Nanobody design against an N-acetyltransferase domain-containing protein

The target, an N-acetyltransferase domain-containing protein, possibly one domain of it: MSVAPFRLALLDATHDRAAFNSDSEPLNRYLREQVTQDVRRRVAACFVALADGQRIAGYYTLAAASLLLADLPASIGKKLPRYPTVPAVRMGRLAVDQAFKSQGLGGALLADALDRAIRSEIAAFALMVDAKDEAAVAFYGHHGFIALPDSPHTLFLALATVQNLLGIL

The starting nanobody, numbered sequentially along its chain: QVQLVESGGGLVQPGGRLRLSCAASGFTSIPPLMQWYRQSPGTERELVAAILILTGFKDYGDSVKGRFTISRDNAKTTVYLEMNSLKPEDTATYYCSAYANHVLYWGRGTQVTVSS

Structure prediction before any mutation:
């Protein structure tokens, strides 16, 4: 068994938020200055990939959300109950520290978010993401996310499909 | 006991090809993500290829796009790296990695040497 260089865990006070430096200053500032307020207020949960010590190599956030049934592609929406909304989980932020780029952390953070969402006993139809640019849209599309017809930078992945492929995670 | 075992490395001439394998065992379910990394002495580790097993999504490092292909077997317990048009710059130790159960695991690596 080789060394496991990254563990993904819920953010806590021992983790070093001040040193985090992704290529997005808004995401750096969020982790440094806002995330603990959001967690305390229960408007987001923050999960971190930890390198040696307590250094944060990457992070993402999850929060409860909903999708309007009418916003879904018709082929998907017509197979669902006729409630106005369906429950979802939103991954609102995902960032990797520049020192840890090219180490597969983007995929690992996404995989961890999916794993947590499907293991939750609280029902959610989909994991949602908001893509900031066309490269992100392509990234999520390649992972099987589907863009909402009228909001092409908002994408979702139905969790029942993921749950079936993972078996009993 | 979680294990990732790489195989298929060796010595090959420039322009040659190799196929690496990574067998994953000891996981309670299919790992959602499996990856290949490489590292040469004196350099930082770099992503070579990744596959999100759930969706079949594949990602590649810029230096190997078009030459390397990641794939998996039907049971999704073995992941392959097909390496074509090999260059001396591809000489490195190649590591398999898998995400499962909130941990990113690493194999011990297999050596690939591209030399005439």
């Amino acid at each position: 068994m080789s060394v496991a260089p990254f563990r993904l865990a819920l953010l806590d006070a021992t983790h070093d938020r001040a040193a985090f430096n992704s290529d997005s200053e808004p995401l750096n500032r969020y982790l440094r200055e806002q995330v603990t307020q959001d967690v305390r207020r229960r408007v987001a949960a923050c999960f971190v990939a930890l390198a040696d010590g307590q250094r944060i190599a990457g992070y993402y956030t999850l929060a409860a959300a909903s999708l309007l049934l009418a916003d879904l592609p018709a082929s998907i929406g017509k197979k669902l109950p006729r409630y106005p909304t369906v429950p979802a989980v939103r991954m609102g932020r995902l960032a990797v520290d520049q020192a840890f780029k090219s180490q597969g952390l983007g995929g690992a953070l996404l995989a961890d978010a999916l794993d947590r969402a499907i293991r939750s006993e609280i029902a959610a139809f989909a994991l949602m993401v908001d893509a900031k640019d066309e490269a992100a849209v392509a990234f999520y599309g390649h992972h099987g996310f589907i863009a909402l017809p009228d909001s092409p930078h908002t994408l979702f992945l139905a969790l029942a499909t993921v749950q079936n492929l993972l078996g009993i995670l | 006991q979680v294990q990732l075992v790489e195989s298929g490395g060796g010595l090959v001439q420039p322009g040659g090809r190799l196929r690496l394998s990574c067998a994953a065992s000891g996981f309670t379910s299919i790992p959602p993500l499996m990856q290949w990394y490489r590292q040469s002495p004196g350099t930082e580790r770099e992503l070579v290829a990744a596959i999100l097993i759930l969706t079949g999504f594949k990602d590649y490092g810029d230096s190997v796009k078009g030459r390397f292909t990641i794939s998996r077997d039907n049971a999704k317990t073995t992941v392959y790296l097909e390496m074509n048009s090999l260059k001396p710059e591809d000489t490195a130790t190649y590591y398999c990695s898998a995400y499962a159960n909130h941990v990113l695991y690493w194999g011990r690596g297999t050596q690939v040497t591209v030399s005439s």

All structures and binding changes here are computer predictions, not measurements.

1. Q: What does Leu33Val do in the binder's CDR1? A: Computed binding goes down sharply. Leu33 lies against Gly107 and Ala108, a stretch of target helix with almost no side chains, while the valine variant has no reliable placement. Valine is shorter and branches close to the backbone, so it probably cannot reach this low surface.

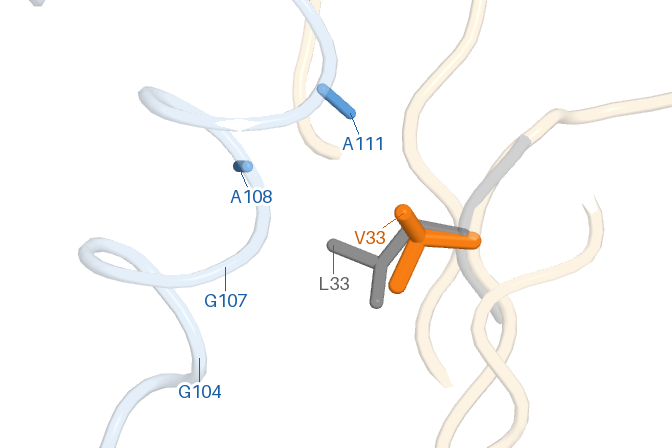
Leu33Val near target Gly107 and Ala108, with the old side chain gray, the new one orange and target residues blue. Here and below, any dashes link polar atoms that lie close in one sampled model; some don't hold up in repeat predictions, and the text doesn't count them.

2. Q: How does Tyr99Thr/His102Ser in CDR3 fare? A: It ranks worse than the working design. Tyr99 touches target Leu8, Ala111 and Asp112, and His102 rests on Arg116 and pairs its backbone with Leu8. Both also hydrogen-bond to Asp112. The variant's position is uncertain, but the smaller side chains plausibly fall short of these partners.

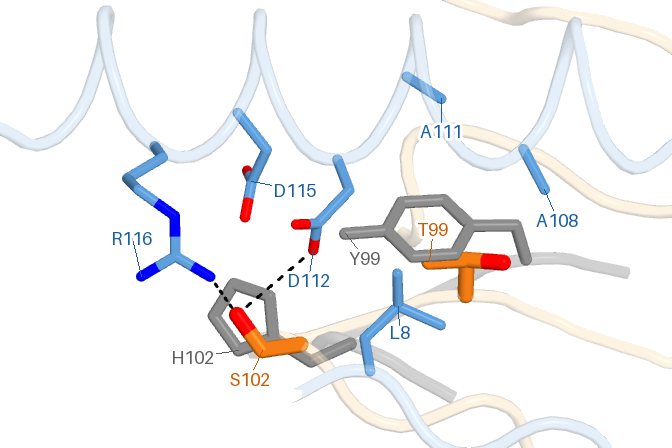
Tyr99Thr/His102Ser beside target Leu8, Asp112 and Arg116.

3. Q: What follows from Leu52Phe/Tyr99Arg, in CDR2 and CDR3? A: The pair is computed to be strongly unfavorable. No dependable complex emerges to replace the contacts of Leu52 with target His143 and of Tyr99 with Leu8, Ala111 and Asp112. Arginine could in principle pair with the aspartate, but may cover its greasy neighbors poorly. Phenylalanine may also be too bulky, and the effects cannot be separated.

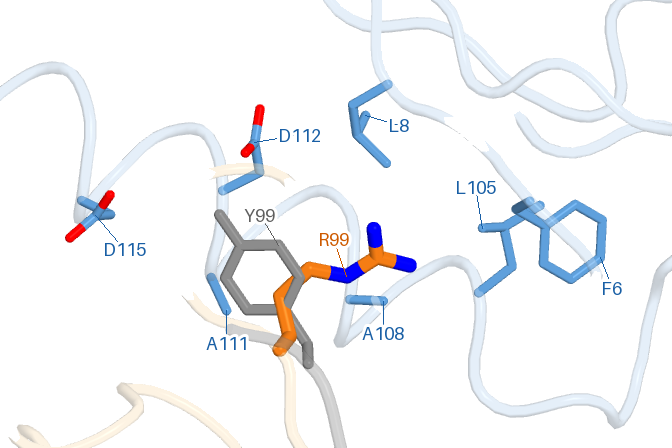
Tyr99Arg near target Leu8, Ala111 and Asp112.

4. Q: And Ser29Gln/Leu33Thr/Tyr105Ser, spanning CDR1 and CDR3? A: This is predicted to impair binding severely, and the binder's placement becomes unclear. In the working design, Ser29 only grazes target Leu166 and Tyr105 has no lasting partner. Suspicion therefore falls on threonine, a short, branched residue facing Gly107 and Ala108 as valine did, though the trial does not isolate it.

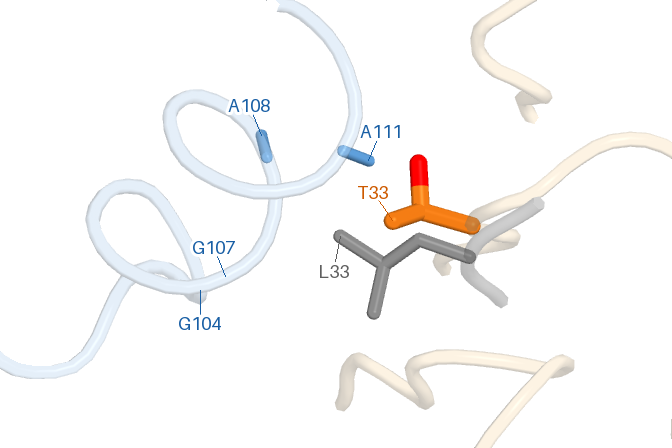
Leu33Thr facing target Gly107 and Ala108.

5. Q: What happens with Ser29Val/Leu104Trp, again in CDR1 and CDR3? A: Computed binding goes down. Leu104 lies on target Phe6 and pairs with its backbone at a strand edge, whereas tryptophan instead meets Ala4, Pro5 and Ala108. The binder shifts: Leu52 gains target Ala111, but Leu33 leaves Gly107 and framework Tyr37 loses its hydrogen bond to Gly104. Val29 merely brushes Arg119, so the large ring is the likelier cause.

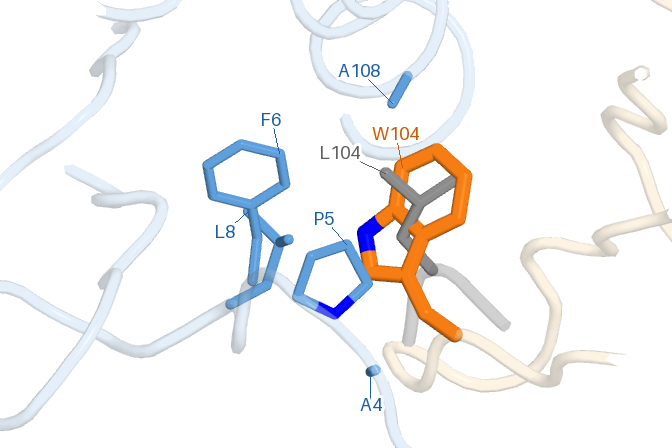
Leu104Trp beside target Ala4, Pro5, Phe6 and Ala108.

6. Q: What about Leu104Tyr alone? A: The swap is computed to be unfavorable. Tyrosine touches target Pro5 and Phe6 but gives up the backbone pairing, and the binder again slides off Gly104 and Gly107. New contacts, including a hydrogen bond from binder Thr55 to target His143, do not compensate. An aromatic ring here seems too large to leave the backbones aligned.

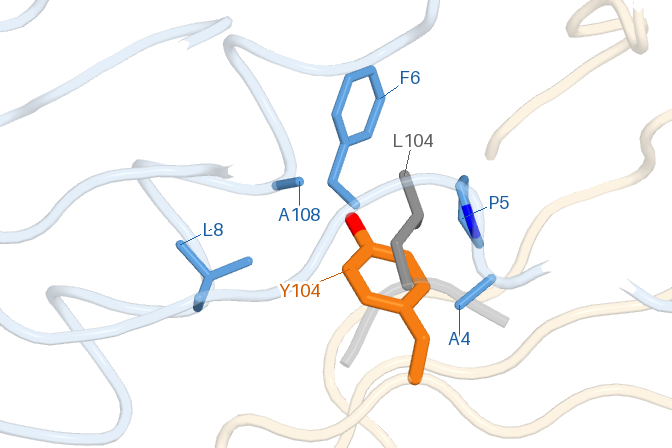
Leu104Tyr next to target Pro5 and Phe6.

7. Q: Where does Phe57Trp/Tyr99Pro/His102Gln rank, changing CDR2 and CDR3? A: It ranks far worse. Phe57 rests on target His142 and His143, and Tyr99 and His102 hydrogen-bond to Asp112, but the variant cannot be positioned with confidence. Proline lacks tyrosine's hydroxyl and constrains the backbone, which may distort CDR3, though any of the swaps could contribute.

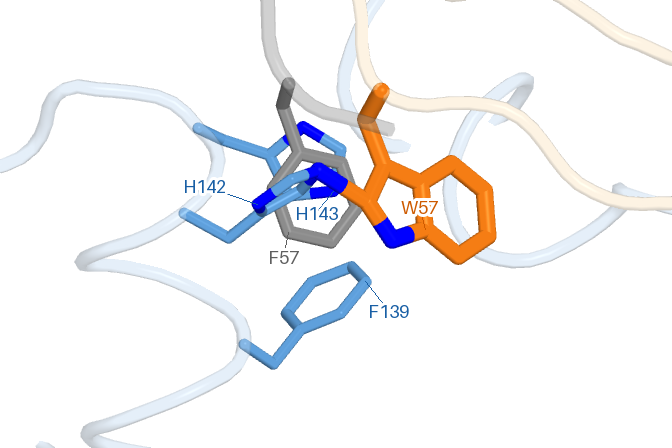
Phe57Trp near target Phe139, His142 and His143.

8. Q: What comes of Ile30Pro/Pro31Ile/Leu54Ile in CDR1 and CDR2? A: Computed binding is essentially unchanged, and the working design stays. Pro30 settles on target Leu166 and Leu169, where Ile30 only skimmed Leu165 and Leu166, and Ile31 brushes Leu169. Ile54 keeps Val162 and Leu166 while trading Leu165 for Leu114. Exchanging one set of hydrophobic contacts for another apparently brings no net gain.

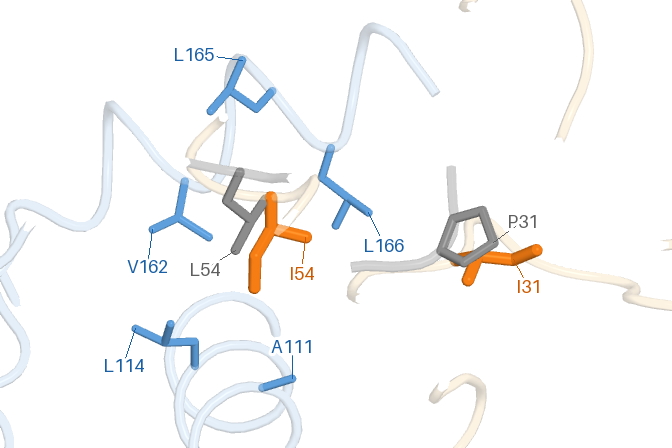
Pro31Ile/Leu54Ile with target Leu114, Val162, Leu165 and Leu166.

9. Q: What is the effect of Ser29Tyr in CDR1? A: It ranks about the same and is not kept. Serine grazes target Leu166, and tyrosine likewise only skims Asp115, Arg119 and Leu169. Binder Ile30 gains Leu169 while His102 loses Arg116. Position 29 seems too peripheral for a ring to bury much surface.

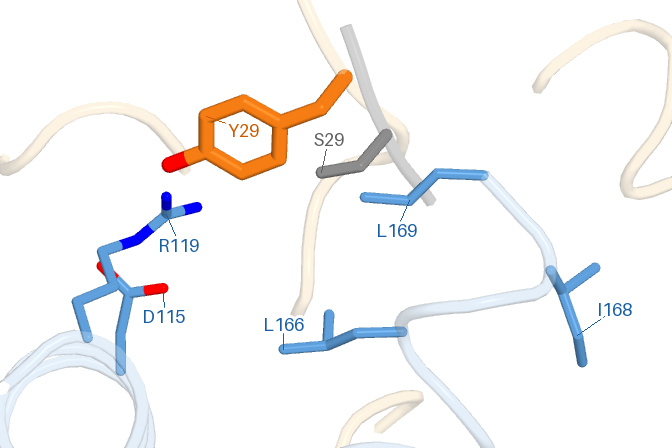
Ser29Tyr near target Asp115, Arg119 and Leu169.

10. Q: What does Asn101Asp do in CDR3? A: It is predicted to improve binding and joins the working design. Neither side chain has a steady target partner, so contacts do not explain the gain. Longer-range attraction between the new negative charge and target Arg119 is one possibility.

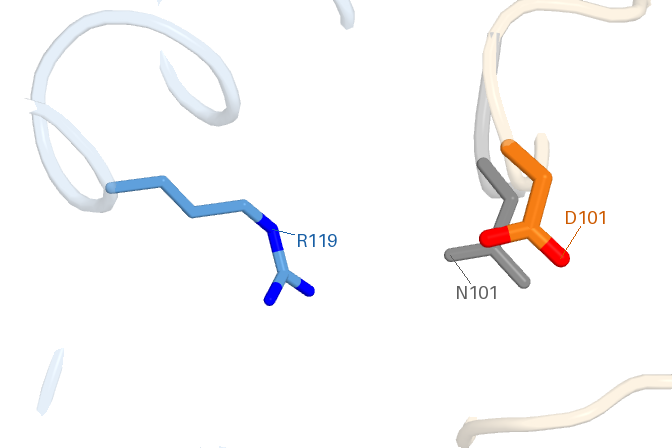
Asn101Asp with target Arg119.

11. Q: How does Pro32Leu/Val103Thr fare, in CDR1 and CDR3? A: Computed binding goes up, and both swaps are carried forward. Leu32 reaches target Asp115, where proline had no stable contact, while Thr103 stays lightly against the target's N-terminal segment, much like valine. Binder Leu52 gains Ala111 and framework Trp106 hydrogen-bonds to the Gln103 backbone, although His102 loses Arg116 and its packing on Leu8. The additions may outweigh the losses, but neither swap can claim sole credit.

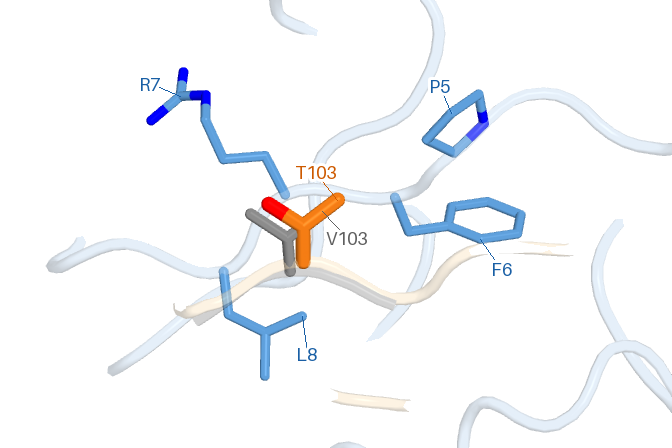
Val103Thr along target Pro5, Phe6, Arg7 and Leu8.

12. Q: What follows from Leu54Asp/Asp59Ile/Thr103Leu, in CDR2 and CDR3? A: The set is computed to be strongly unfavorable. Leu54 nestles among target Ala111, Leu114, Val162 and Leu166, of which aspartate keeps only Leu166. Ile59 touches His142 and His143 but cannot make Asp59's hydrogen bond to His142. Leu103 gains Arg7, while Trp106 loses its bond to target Gln103. A charge in the hydrophobic patch is probably a major cost.

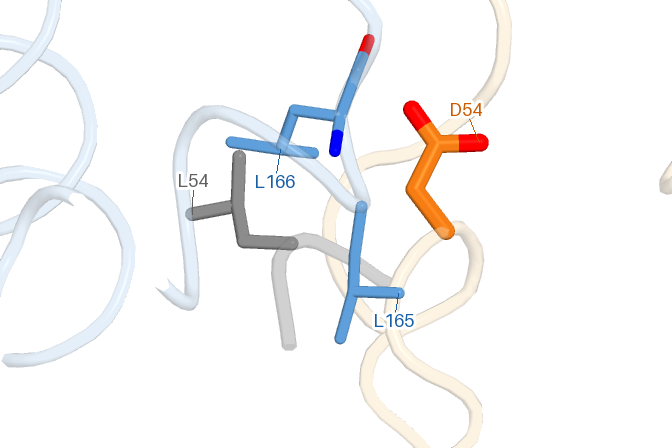
Leu54Asp near target Leu165 and Leu166, with the old binder laid onto the new pose.

13. Q: And Leu52Asn/Leu54Ile, both in CDR2? A: Computed binding goes down steeply. Leu52 covers target Ala111 and His143, whereas asparagine hardly reaches His143. Ile54 holds Leu114 and Val162 but releases Ala111 and Leu166. Since Leu54Ile was part of a neutral set in trial 8, the shorter, polar residue at 52 is the stronger suspect.

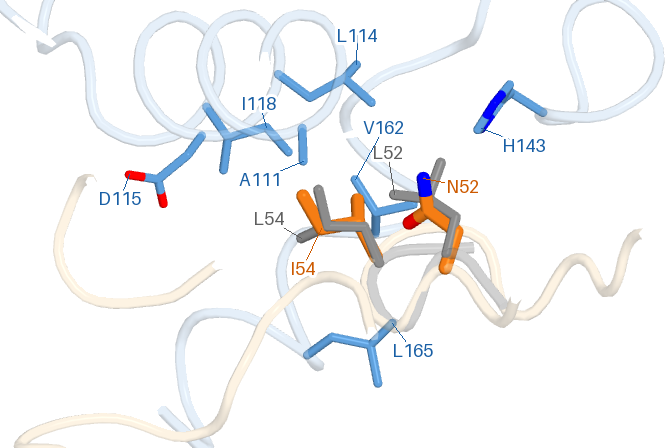
Leu52Asn/Leu54Ile among target Ala111, Leu114, His143 and Val162.

14. Q: What happens with Tyr99Leu alone in CDR3? A: The swap is predicted to impair binding. Leucine preserves the packing on target Leu8, Ala108 and Ala111, but loses Asp112 and the hydrogen bond to it. An added contact between binder Leu32 and Ala111 does not make up the difference. This suggests that the site needs tyrosine's reach and hydroxyl as well as its hydrophobic surface.

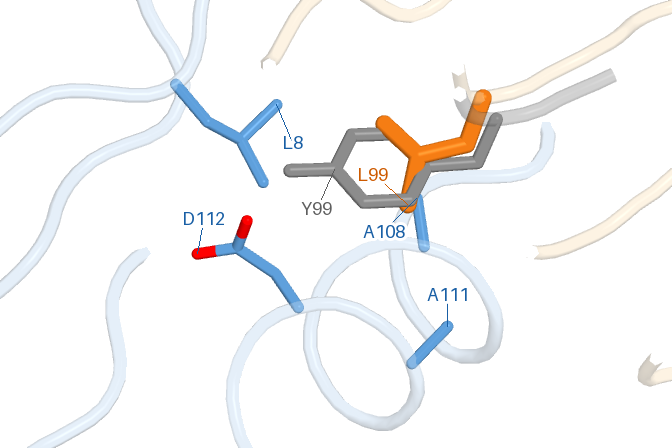
Tyr99Leu beside target Leu8, Ala108, Ala111 and Asp112.

15. Q: Where does Leu54Tyr/Leu104Glu rank, changing CDR2 and CDR3? A: It ranks far worse, and no trustworthy arrangement is found. Leu54 occupies the patch around target Leu114 and Val162, which tyrosine may overfill. Leu104 sits against Phe6, Gly104, Leu105 and Ala108, nonpolar surroundings that would poorly accommodate glutamate's charge. Either swap could be responsible.

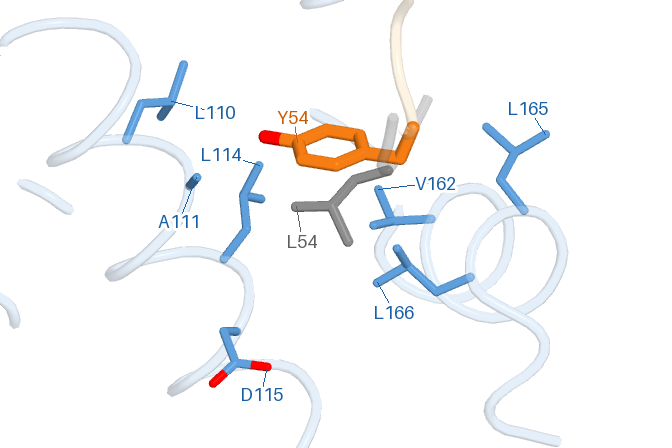
Leu54Tyr near target Ala111, Leu114, Val162 and Leu166.

16. Q: What comes of Ile30Ser/Leu33Tyr/Lys58Ile in CDR1 and CDR2? A: The set is computed to be favorable and enters the working design. Leu33 touched only target Gly107, while tyrosine adds Ala111 and extends to His143, forming a hydrogen bond. Position 30 stays free of the target, and position 58 still just brushes His142. A flat ring bridging two helices is the likeliest source of the gain, though it is not tested alone.

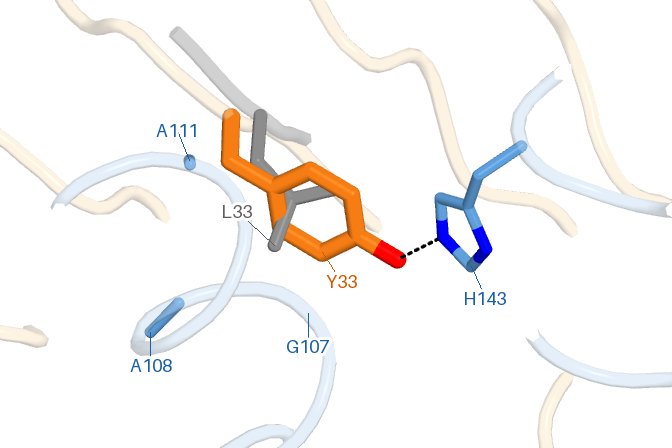
Leu33Tyr with target Gly107, Ala111 and His143.

17. Q: What is the effect of Leu54Ile/Phe57Met in CDR2? A: Computed binding goes down. Ile54 keeps leucine's partners and adds target Val162, and Met57 adds His142 to phenylalanine's His143 and Gly144. Elsewhere Tyr33 and Tyr37 gain packing, but Leu104 leaves target Gly104, and the hydrogen bonds from Asp59 to His142 and Trp106 to Gln103 disappear. Those bonds, or the rigid ring at 57, may matter more than extra touches.

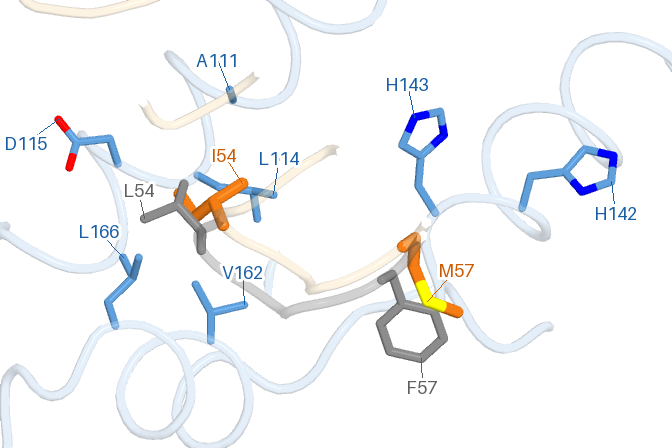
Leu54Ile/Phe57Met near target Leu114, His142, His143 and Val162.

The best design comes from trial 16 and carries Ile30Ser/Pro32Leu/Leu33Tyr/Lys58Ile/Asn101Asp/Val103Thr. It ranks far better than the start, with moderate confidence in its predicted interface.

Its sequence: QVQLVESGGGLVQPGGRLRLSCAASGFTSSPLYMQWYRQSPGTERELVAAILILTGFIDYGDSVKGRFTISRDNAKTTVYLEMNSLKPEDTATYYCSAYADHTLYWGRGTQVTVSS

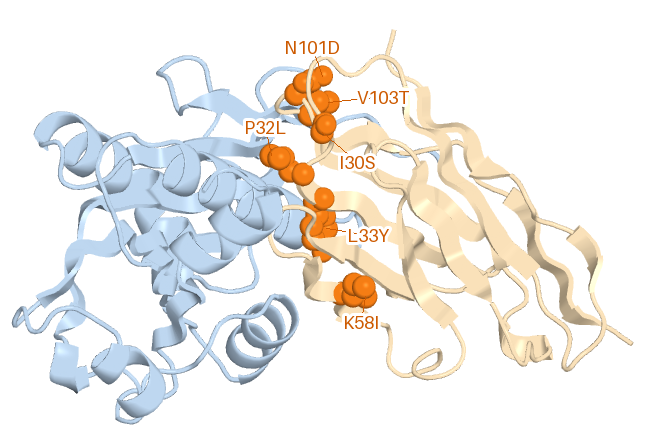
The final complex, target pale blue and binder pale orange, with side chains that differ from the start as orange spheres.

So what does this target want? Along its helix from Gly107 to Asp115, the predictions favor broad side chains that can also hydrogen-bond: binder Tyr33 reaching across to target His143, and Tyr99 reaching Asp112, with Leu32 alongside on Asp115. They favor mid-sized hydrophobes in CDR2, with Leu52 on target Ala111 and His143 and Leu54 against Leu114 and Leu166, plus the ring of Phe57 on His143 and the bond from Asp59 to His142.

At the target's strand edge, they favor backbone pairing from binder His102 to Leu8 and from Leu104 to Phe6, supported by framework Tyr37 and Trp106 on the loop from Ser102 to Gly104. Aspartate at binder position 101 is also favored, for no clear structural reason.

The predictions argue against short, branched residues at 33, replacing Tyr99, and aromatic rings at 104. Less certainly, since these swaps came in combinations, they disfavor polar or bulkier residues at 52 and 54 and a charge at 104.